A histidine lies between the two metal-binding cysteines of the copper resistance protein CopZ from unclassified Nitrospinota, near the start of a helix. That helix and a neighboring strand formed the site for an 86-residue minibinder.

Target sequence, possibly one domain of the protein: MAEIVLKIKGMSCQHCVVSISKALKDLKGVKDVKVSLEKGSAEVNYDDKLVTKTQMSEAVADAGYTVIN

Starting binder: SLSKDDLRKAAEDPKVRALIEKHGLTIEEVVETFHEAVADPDEVEVFADLAKDPDGAKQLGVSDPMAALVTEEGFAEEFAAVLRNN

This is the structural model for those sequences.
């Protein structure tokens, strides 16, 4: 099991918390997601045999936000 | 996206409405909360899961009665199901 912190541009509202949480949780291999509006970040616990950072970044982009790290 | 009319129709479902009233909330309070935070029925259960965590409830800006409602067994599933049937 691995953990990563994604820094996300444009997090400003309640819907972005819900939308980003759903986008990441829907990925096979993601076990837990903690989104922080205050920090502009998502902390993700995942199985690195099943999902990559690129896939997480693409899921966040599809939801309308940008990973910047 | 979900219009306020869609949310209102779903909140008026007898089972959903009963749960809303049980927690001392109005249909309009539920409509406003979900209209702000949720764009489709699949996000309702995500919203409810987030509200189970006190930090999540704070970030969502939900009152204690709203958090209790949305996390009550059966609410999120029934509300999402009614929304999908609109």
């Amino acid at each position: 099991m691995a953990e990563i912190v994604l820094k996300i541009k444009g997090m400003s509202c309640q819907h972005c918390v819900v939308s980003i949480s759903k986008a990441l949780k829907d990925l096979k291999g993601v076990k837990d997601v903690k989104v922080s509006l205050e920090k502009g970040s998502a902390e993700v616990n995942y199985d690195d045999k099943l999902v990559t950072k690129t896939q997480m970044s693409e899921a966040v982009a599809d939801a309308g936000y940008t990973v910047i790290n | 996206s979900l219009s306020k009319d869609d949310l209102r129709k779903a909140a008026e479902d007898p089972k959903v409405r009963a749960l809303i009233e049980k927690h001392g909330l109005t249909i309009e309070e539920v409509v406003e909360t979900f209209h702000e935070a949720v764009a489709d029925p699949d996000e309702v259960e995500v919203f409810a899961d987030l509200a189970k965590d006190p930090d999540g409830a704070k970030q969502l800006g939900v009152s204690d009665p709203m958090a209790a409602l949305v996390t009550e067994e059966g609410f999120a599933e029934e509300f999402a199901a009614v929304l999908r049937n609109n």

All structures and binding outcomes here were computed from models of the complex, and none was measured.

At the outset, the target's histidine, His15, touched binder Ala39 and formed a hydrogen bond with binder Glu43. The binder's fourth helix laid Glu43, Val46, Phe47 and Leu50 across target Val18, while binder Gln59 reached the target's strand. The starting binder served as the first lead, and each design was built from the current lead and compared with it. All replacements below are in the binder.

## Design 1: positions 42, 43 and 60

Asp42Glu + Glu43Leu + Leu60Thr was predicted to bind much more weakly and was set aside. Glu43 had hydrogen-bonded to target His15 and rested against Val18 and Lys22, whereas Asp42 and Leu60 had only grazed the target. Leucine cannot make that bond, a plausible cause, although the variant had no reliable placement from which to read new contacts.

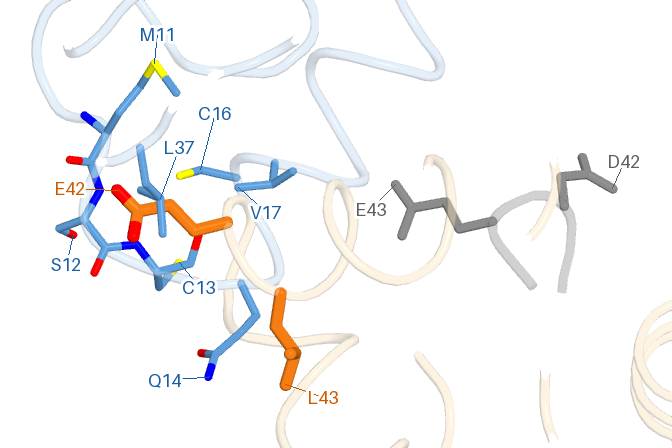
Glu43Leu and Asp42Glu overlaid on the earlier pose near target Cys13, Gln14 and Val17, with old side chains gray, new ones orange and target residues blue. The close-ups each come from a single predicted structure, whose polar contacts are dashed; the text follows the consensus of the predictions, so the two can differ.

## Design 2: positions 39, 43 and 60

Predicted affinity was far lower with Ala39Ser + Glu43Ser + Leu60His, and the complex could not be modelled with confidence. Ala39 and Glu43 had both met target His15. Serine can form hydrogen bonds, but it probably lacks the reach to stand in for glutamate. The lead stayed as it was.

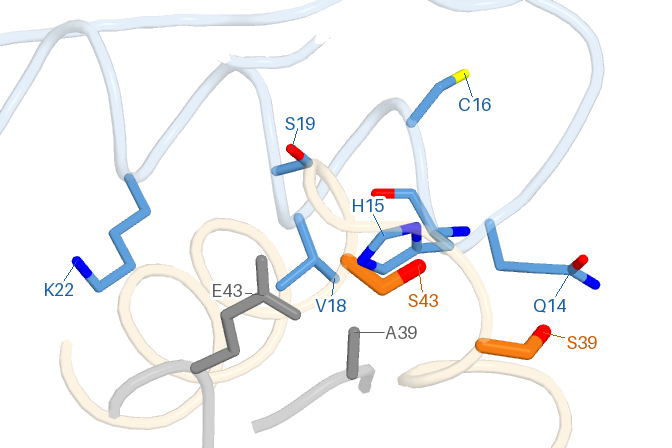
Glu43Ser and Ala39Ser overlaid on the earlier pose, with target His15, Val18 and Lys22.

## Design 3: positions 37, 43 and 59

Ala37Asn + Glu43Tyr + Gln59Met was predicted to diminish binding greatly. It removed polar anchors at both ends of the site: Glu43 at target His15, and Gln59, whose amide had bonded to the backbone of target Val35 and Leu37. With no dependable pose, the individual effects could not be separated, and the design was dropped.

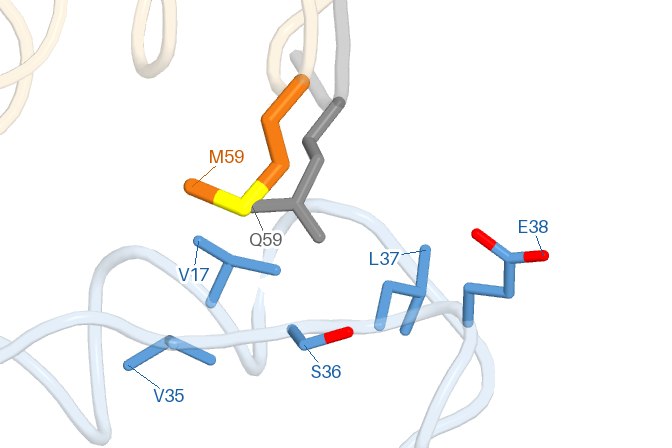
Gln59Met with target Val17, Val35, Ser36 and Leu37.

## Design 4: positions 42, 43 and 50

With Asp42Tyr + Glu43Val + Leu50Arg, predicted binding was much weaker, so the lead was retained. Leu50 had covered target Val17, Val18 and Ser21, a largely nonpolar patch where arginine's charge would be costly to bury. Valine also gave up the bond to target His15. Either could have contributed, but the placement was too uncertain to tell.

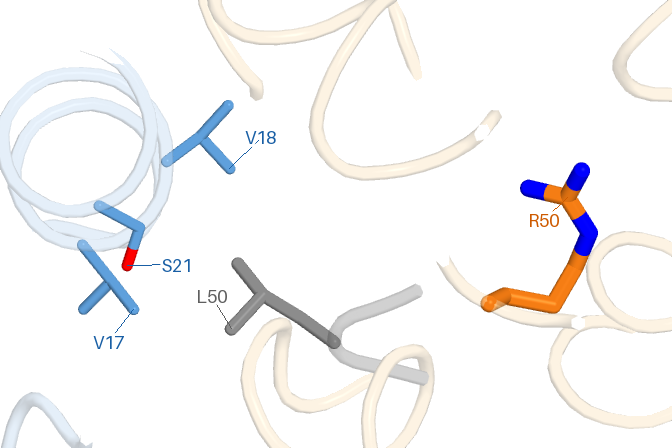
Leu50Arg overlaid on the earlier pose beside target Val17, Val18 and Ser21.

## Design 5: positions 39, 43 and 50

Ala39Ser + Glu43Gln + Leu50Phe sharply reduced predicted binding and was discarded. Glutamine keeps glutamate's length but loses its charge, which may matter near target His15 and Lys22. Phenylalanine remains hydrophobic but could crowd the valines that Leu50 had covered. No trustworthy complex emerged to test either idea.

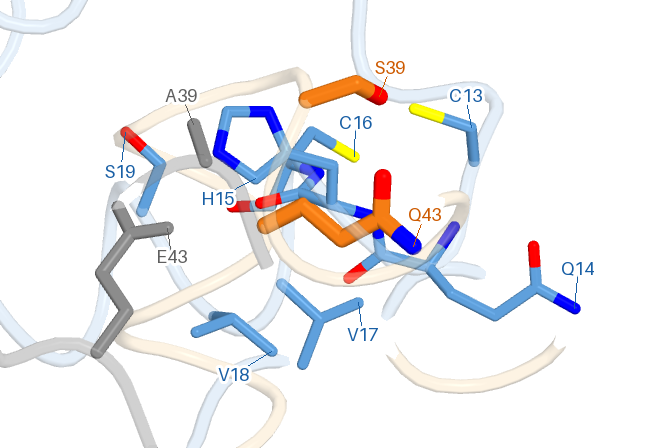
Glu43Gln and Ala39Ser overlaid on the earlier pose around target Gln14, His15 and Val18.

## Design 6: positions 36, 37 and 59

Predicted affinity was much lower for Glu36Lys + Ala37Pro + Gln59Lys, which was not kept and had no secure pose. Loop residues Glu36 and Ala37 had only brushed target Gln14 and His15, while Gln59 had bonded to the target backbone. An amide both donates and accepts hydrogen bonds, whereas lysine only donates and brings a charge that may have suited this spot poorly.

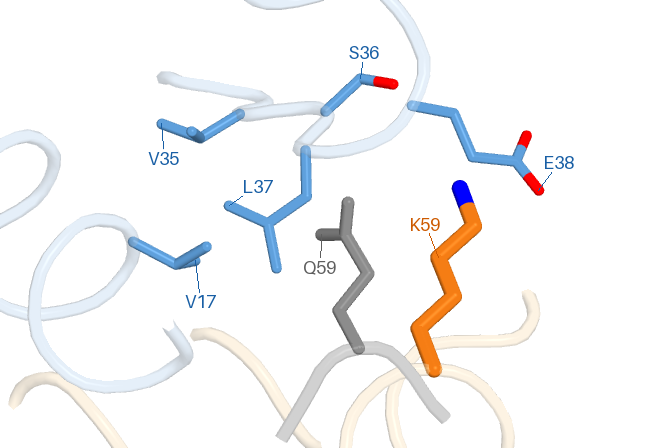
Gln59Lys with target Val35, Ser36, Leu37 and Glu38.

## Design 7: position 46

Val46Thr was predicted to bind more tightly and became the current lead. Valine had lain against target Val18 and Lys22. Threonine kept both contacts and added Ser21. The two side chains have nearly the same branched shape, but threonine exchanges a methyl for a hydroxyl. That probably suited the border between a nonpolar valine and polar neighbors, although no new hydrogen bond was seen.

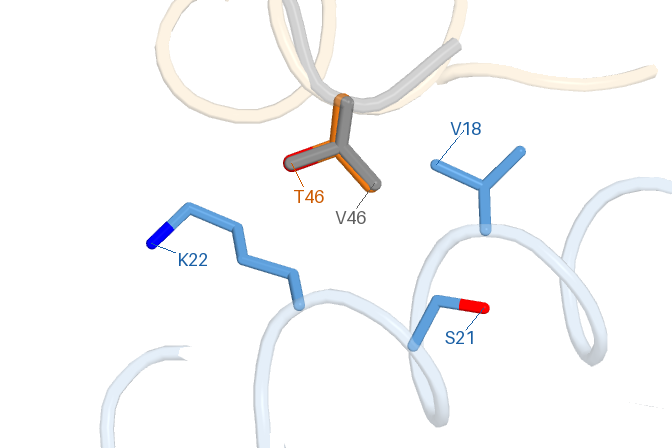
Val46Thr beside target Val18, Ser21 and Lys22.

## Design 8: positions 38, 59 and 67

Val38Met + Gln59Lys + Ala67Glu left predicted binding far weaker and was rejected. Val38 had only skimmed target His15, and Ala67 had no lasting target contact, which made the lost backbone bonds of Gln59 the most visible change. Lysine here again coincided with an unreliable pose, though it was never tried alone.

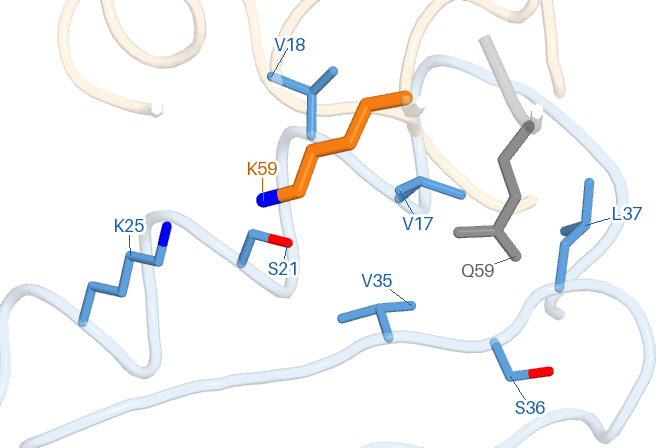
Gln59Lys overlaid on the earlier pose near target Val17, Val35, Ser36 and Leu37.

## Design 9: positions 19, 55 and 59

Leu19Lys + Asp55Glu + Gln59Asn was predicted to diminish binding substantially, and the lead stood. Asparagine, one carbon shorter than glutamine, kept the bond to the backbone of target Val35 but lost the one to Leu37. Glu55 came into faint contact with target Ser36. Shorter reach may have hurt, but so might replacing the hydrophobic Leu19, which lay away from the target and could have supported the binder's fold.

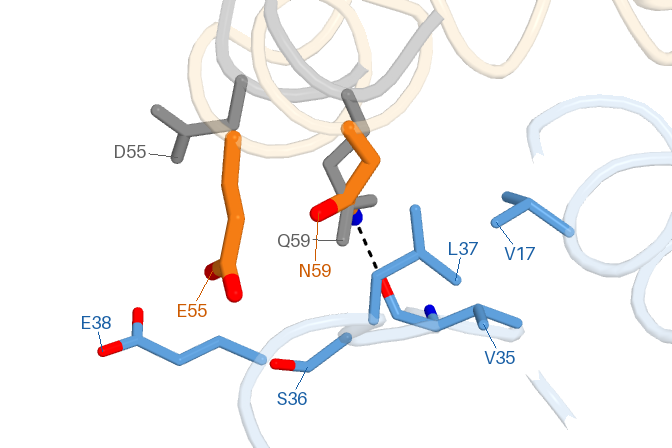
Gln59Asn and Asp55Glu with target Val35, Ser36 and Leu37.

## Design 10: position 46

Thr46Ser made predicted affinity much lower, so threonine stayed. Serine still touched target Lys22 but no longer met Val18 or Ser21. Because this single replacement kept the hydroxyl and removed only a methyl, polarity alone evidently did not account for threonine's advantage. The branched shape shared with valine seemed necessary to fill the space.

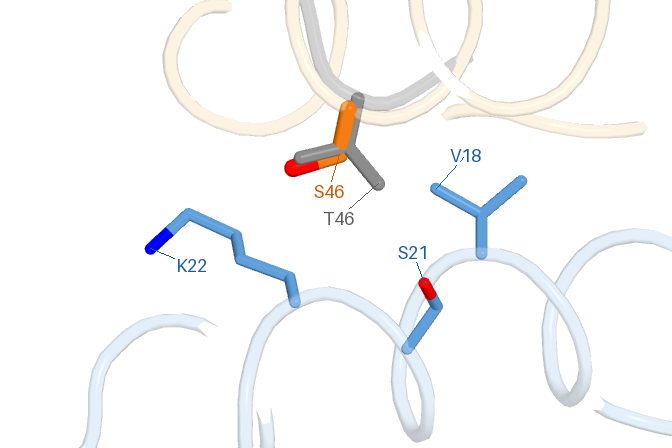
Thr46Ser beside target Val18, Ser21 and Lys22.

## Design 11: position 21

With Glu21Lys, predicted binding was essentially unchanged, and the replacement was not carried forward. Neither side chain, on the binder's second helix, made lasting contact with the target. Even a charge reversal can count for little away from the interface.

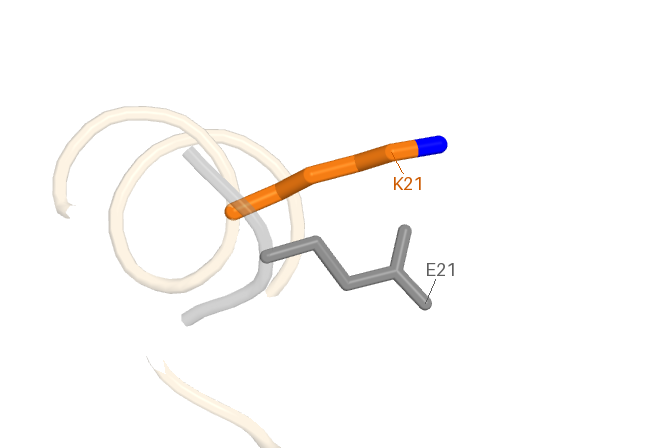
Glu21Lys, with no target residue near enough to draw.

## Design 12: position 59

Gln59Met left predicted affinity about the same, and the lead kept glutamine. Methionine gave up the backbone hydrogen bonds and instead nestled against target Val17, Val35, Ser36 and Leu37. Nonpolar contact from a side chain of similar length apparently compensated. This suggested that the large loss in design 3 owed more to its other replacements.

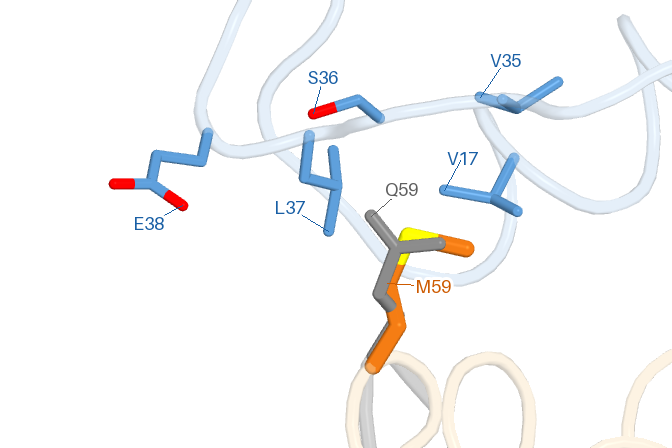
Gln59Met against target Val17, Val35, Ser36 and Leu37.

## Design 13: positions 33, 40 and 81

Thr33Gln + Asp40Glu + Ala81Lys was predicted to boost binding, and all three entered the current lead. None of these positions held a steady target contact before or after, although binder Ala37 now settled against target Gln14. A shift in the nearby loop is conceivable, but the contacts did not explain the gain or single out a replacement.

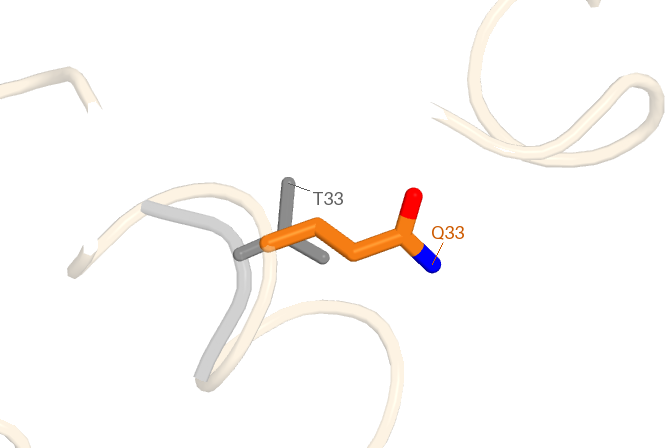
Thr33Gln, with no target residue within drawing range.

## Design 14: positions 39, 43 and 60

Predicted binding was greatly reduced by Ala39Thr + Glu43Arg + Leu60Gln, and none was adopted. Arginine put a positive charge where glutamate had bonded to target His15, and threonine added bulk where Ala39 had touched the same ring. Both seem awkward neighbors for the histidine, though the model offered no credible pose to confirm it.

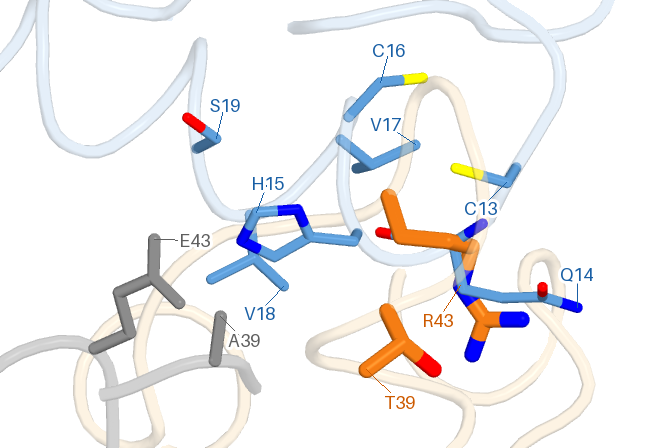
Glu43Arg and Ala39Thr overlaid on the earlier pose near target Gln14, His15 and Val18.

## Design 15: positions 37, 49 and 60

Ala37Leu + Asp49Glu + Leu60Ser was predicted to bind far more weakly and was passed over. Leu37 preserved the contact with target Gln14, and Glu49 remained marginal at target Lys25. Ser60 lost leucine's light touch on target Val18. Elsewhere, binder Leu50 lost target Val17, while binder Asp42 gained target Lys22. Shrinking Leu60 may have loosened the hydrophobic center, but it was not tested separately.

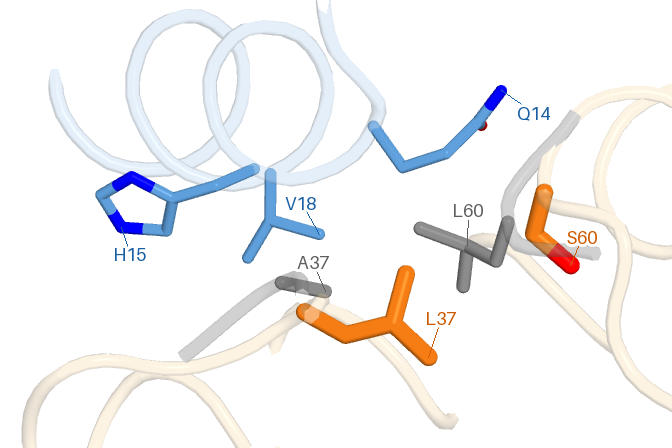
Ala37Leu and Leu60Ser with target Gln14, His15 and Val18.

## Design 16: positions 36, 39 and 43

For Glu36Tyr + Ala39Asn + Glu43Ala, predicted affinity was far lower, leaving the lead in place. All three original residues had engaged target His15, Glu36 through a hydrogen bond between backbones. Tyrosine could in principle keep that bond, but alanine cannot replace the carboxylate of Glu43. As with every design that altered Glu43, the binder could not be placed reliably.

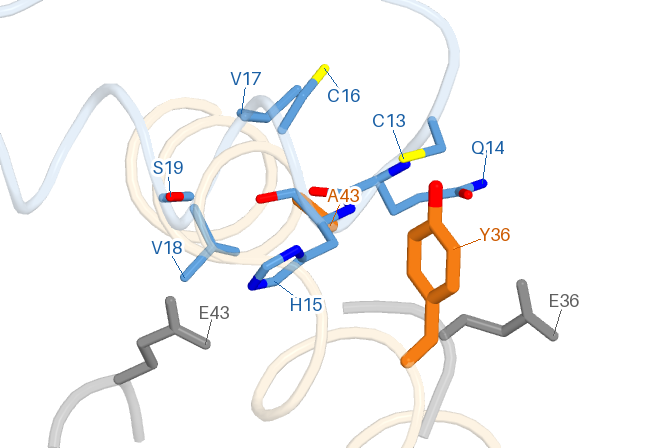
Glu36Tyr and Glu43Ala overlaid on the earlier pose around target Gln14, His15 and Val18.

## Design 17: positions 37, 38 and 46

Ala37Thr + Val38Lys + Thr46Tyr gave much weaker predicted binding and was not retained. Tyrosine reached target Lys25 and hydrogen-bonded to Asp26, keeping Lys22 but abandoning Val18 and Ser21. Lys38 gained a backbone hydrogen bond to target His15, yet binder Ala39 lost that residue and Thr37 only grazed Gln14. The new bonds apparently could not repay the loss of close fit.

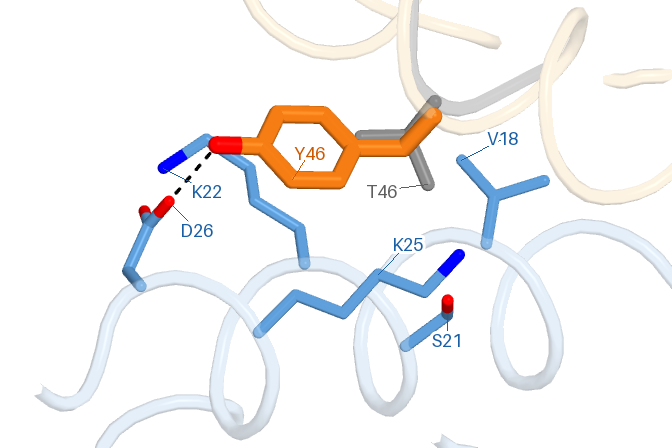
Thr46Tyr with target Val18, Ser21, Lys22, Lys25 and Asp26.

## Design 18: positions 34, 37 and 57

With Phe34Met + Ala37Pro + Ala57Arg, predicted binding was improved, and all three were kept. Positions 34 and 57 had no steady target contact before or after, and Pro37 met target Gln14 as alanine had. Binder Glu36 and Leu60 now also pressed against Gln14, and the backbone of Gln59 hydrogen-bonded to it. Proline may have stiffened the loop, but it also appeared in the much lower-ranked design 6, so it cannot be credited alone.

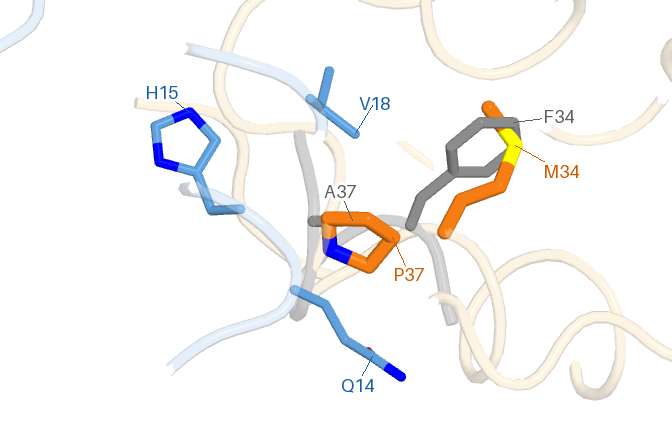
Ala37Pro and Phe34Met with target Gln14, His15 and Val18.

## The resulting binder

Design 18 was the best overall, with a confidently modelled interface and far stronger predicted binding than the start. It carried Thr33Gln + Phe34Met + Ala37Pro + Asp40Glu + Val46Thr + Ala57Arg + Ala81Lys.

Final sequence: SLSKDDLRKAAEDPKVRALIEKHGLTIEEVVEQMHEPVAEPDEVETFADLAKDPDGRKQLGVSDPMAALVTEEGFAEEFAKVLRNN

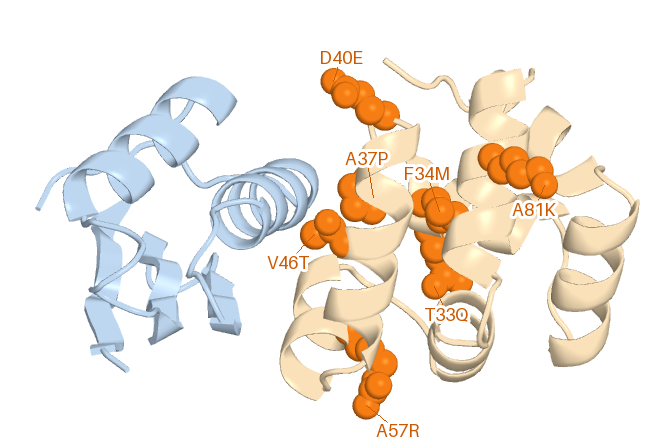
The final complex, with the target pale blue, the binder pale orange and side chains that differ from the start as orange spheres.

## What the predictions favor

At target His15, the predictions favor a long acidic side chain at binder position 43, with a small alanine at 39. Every design that replaced Glu43 had much weaker predicted binding, although each carried other changes too.

Around target Val17, Val18 and Ser21, they favor leucine at 50 and a compact, branched residue at 46. Position 46 gave the cleanest evidence: threonine ranked above valine and far above serine. Target Gln14 was best surrounded by binder Glu36, Pro37, Leu60 and the backbone of residue 59. The side chain at 59 did best when long and neutral, either glutamine bonding to the backbone of target Val35 and Leu37 or methionine lying against them.

On the weaker evidence of combined replacements, the predictions argue against lysine or asparagine at 59, polar residues at 60, charge or extra bulk at 50, and trading close contact with target Val18 for hydrogen bonds at the rim.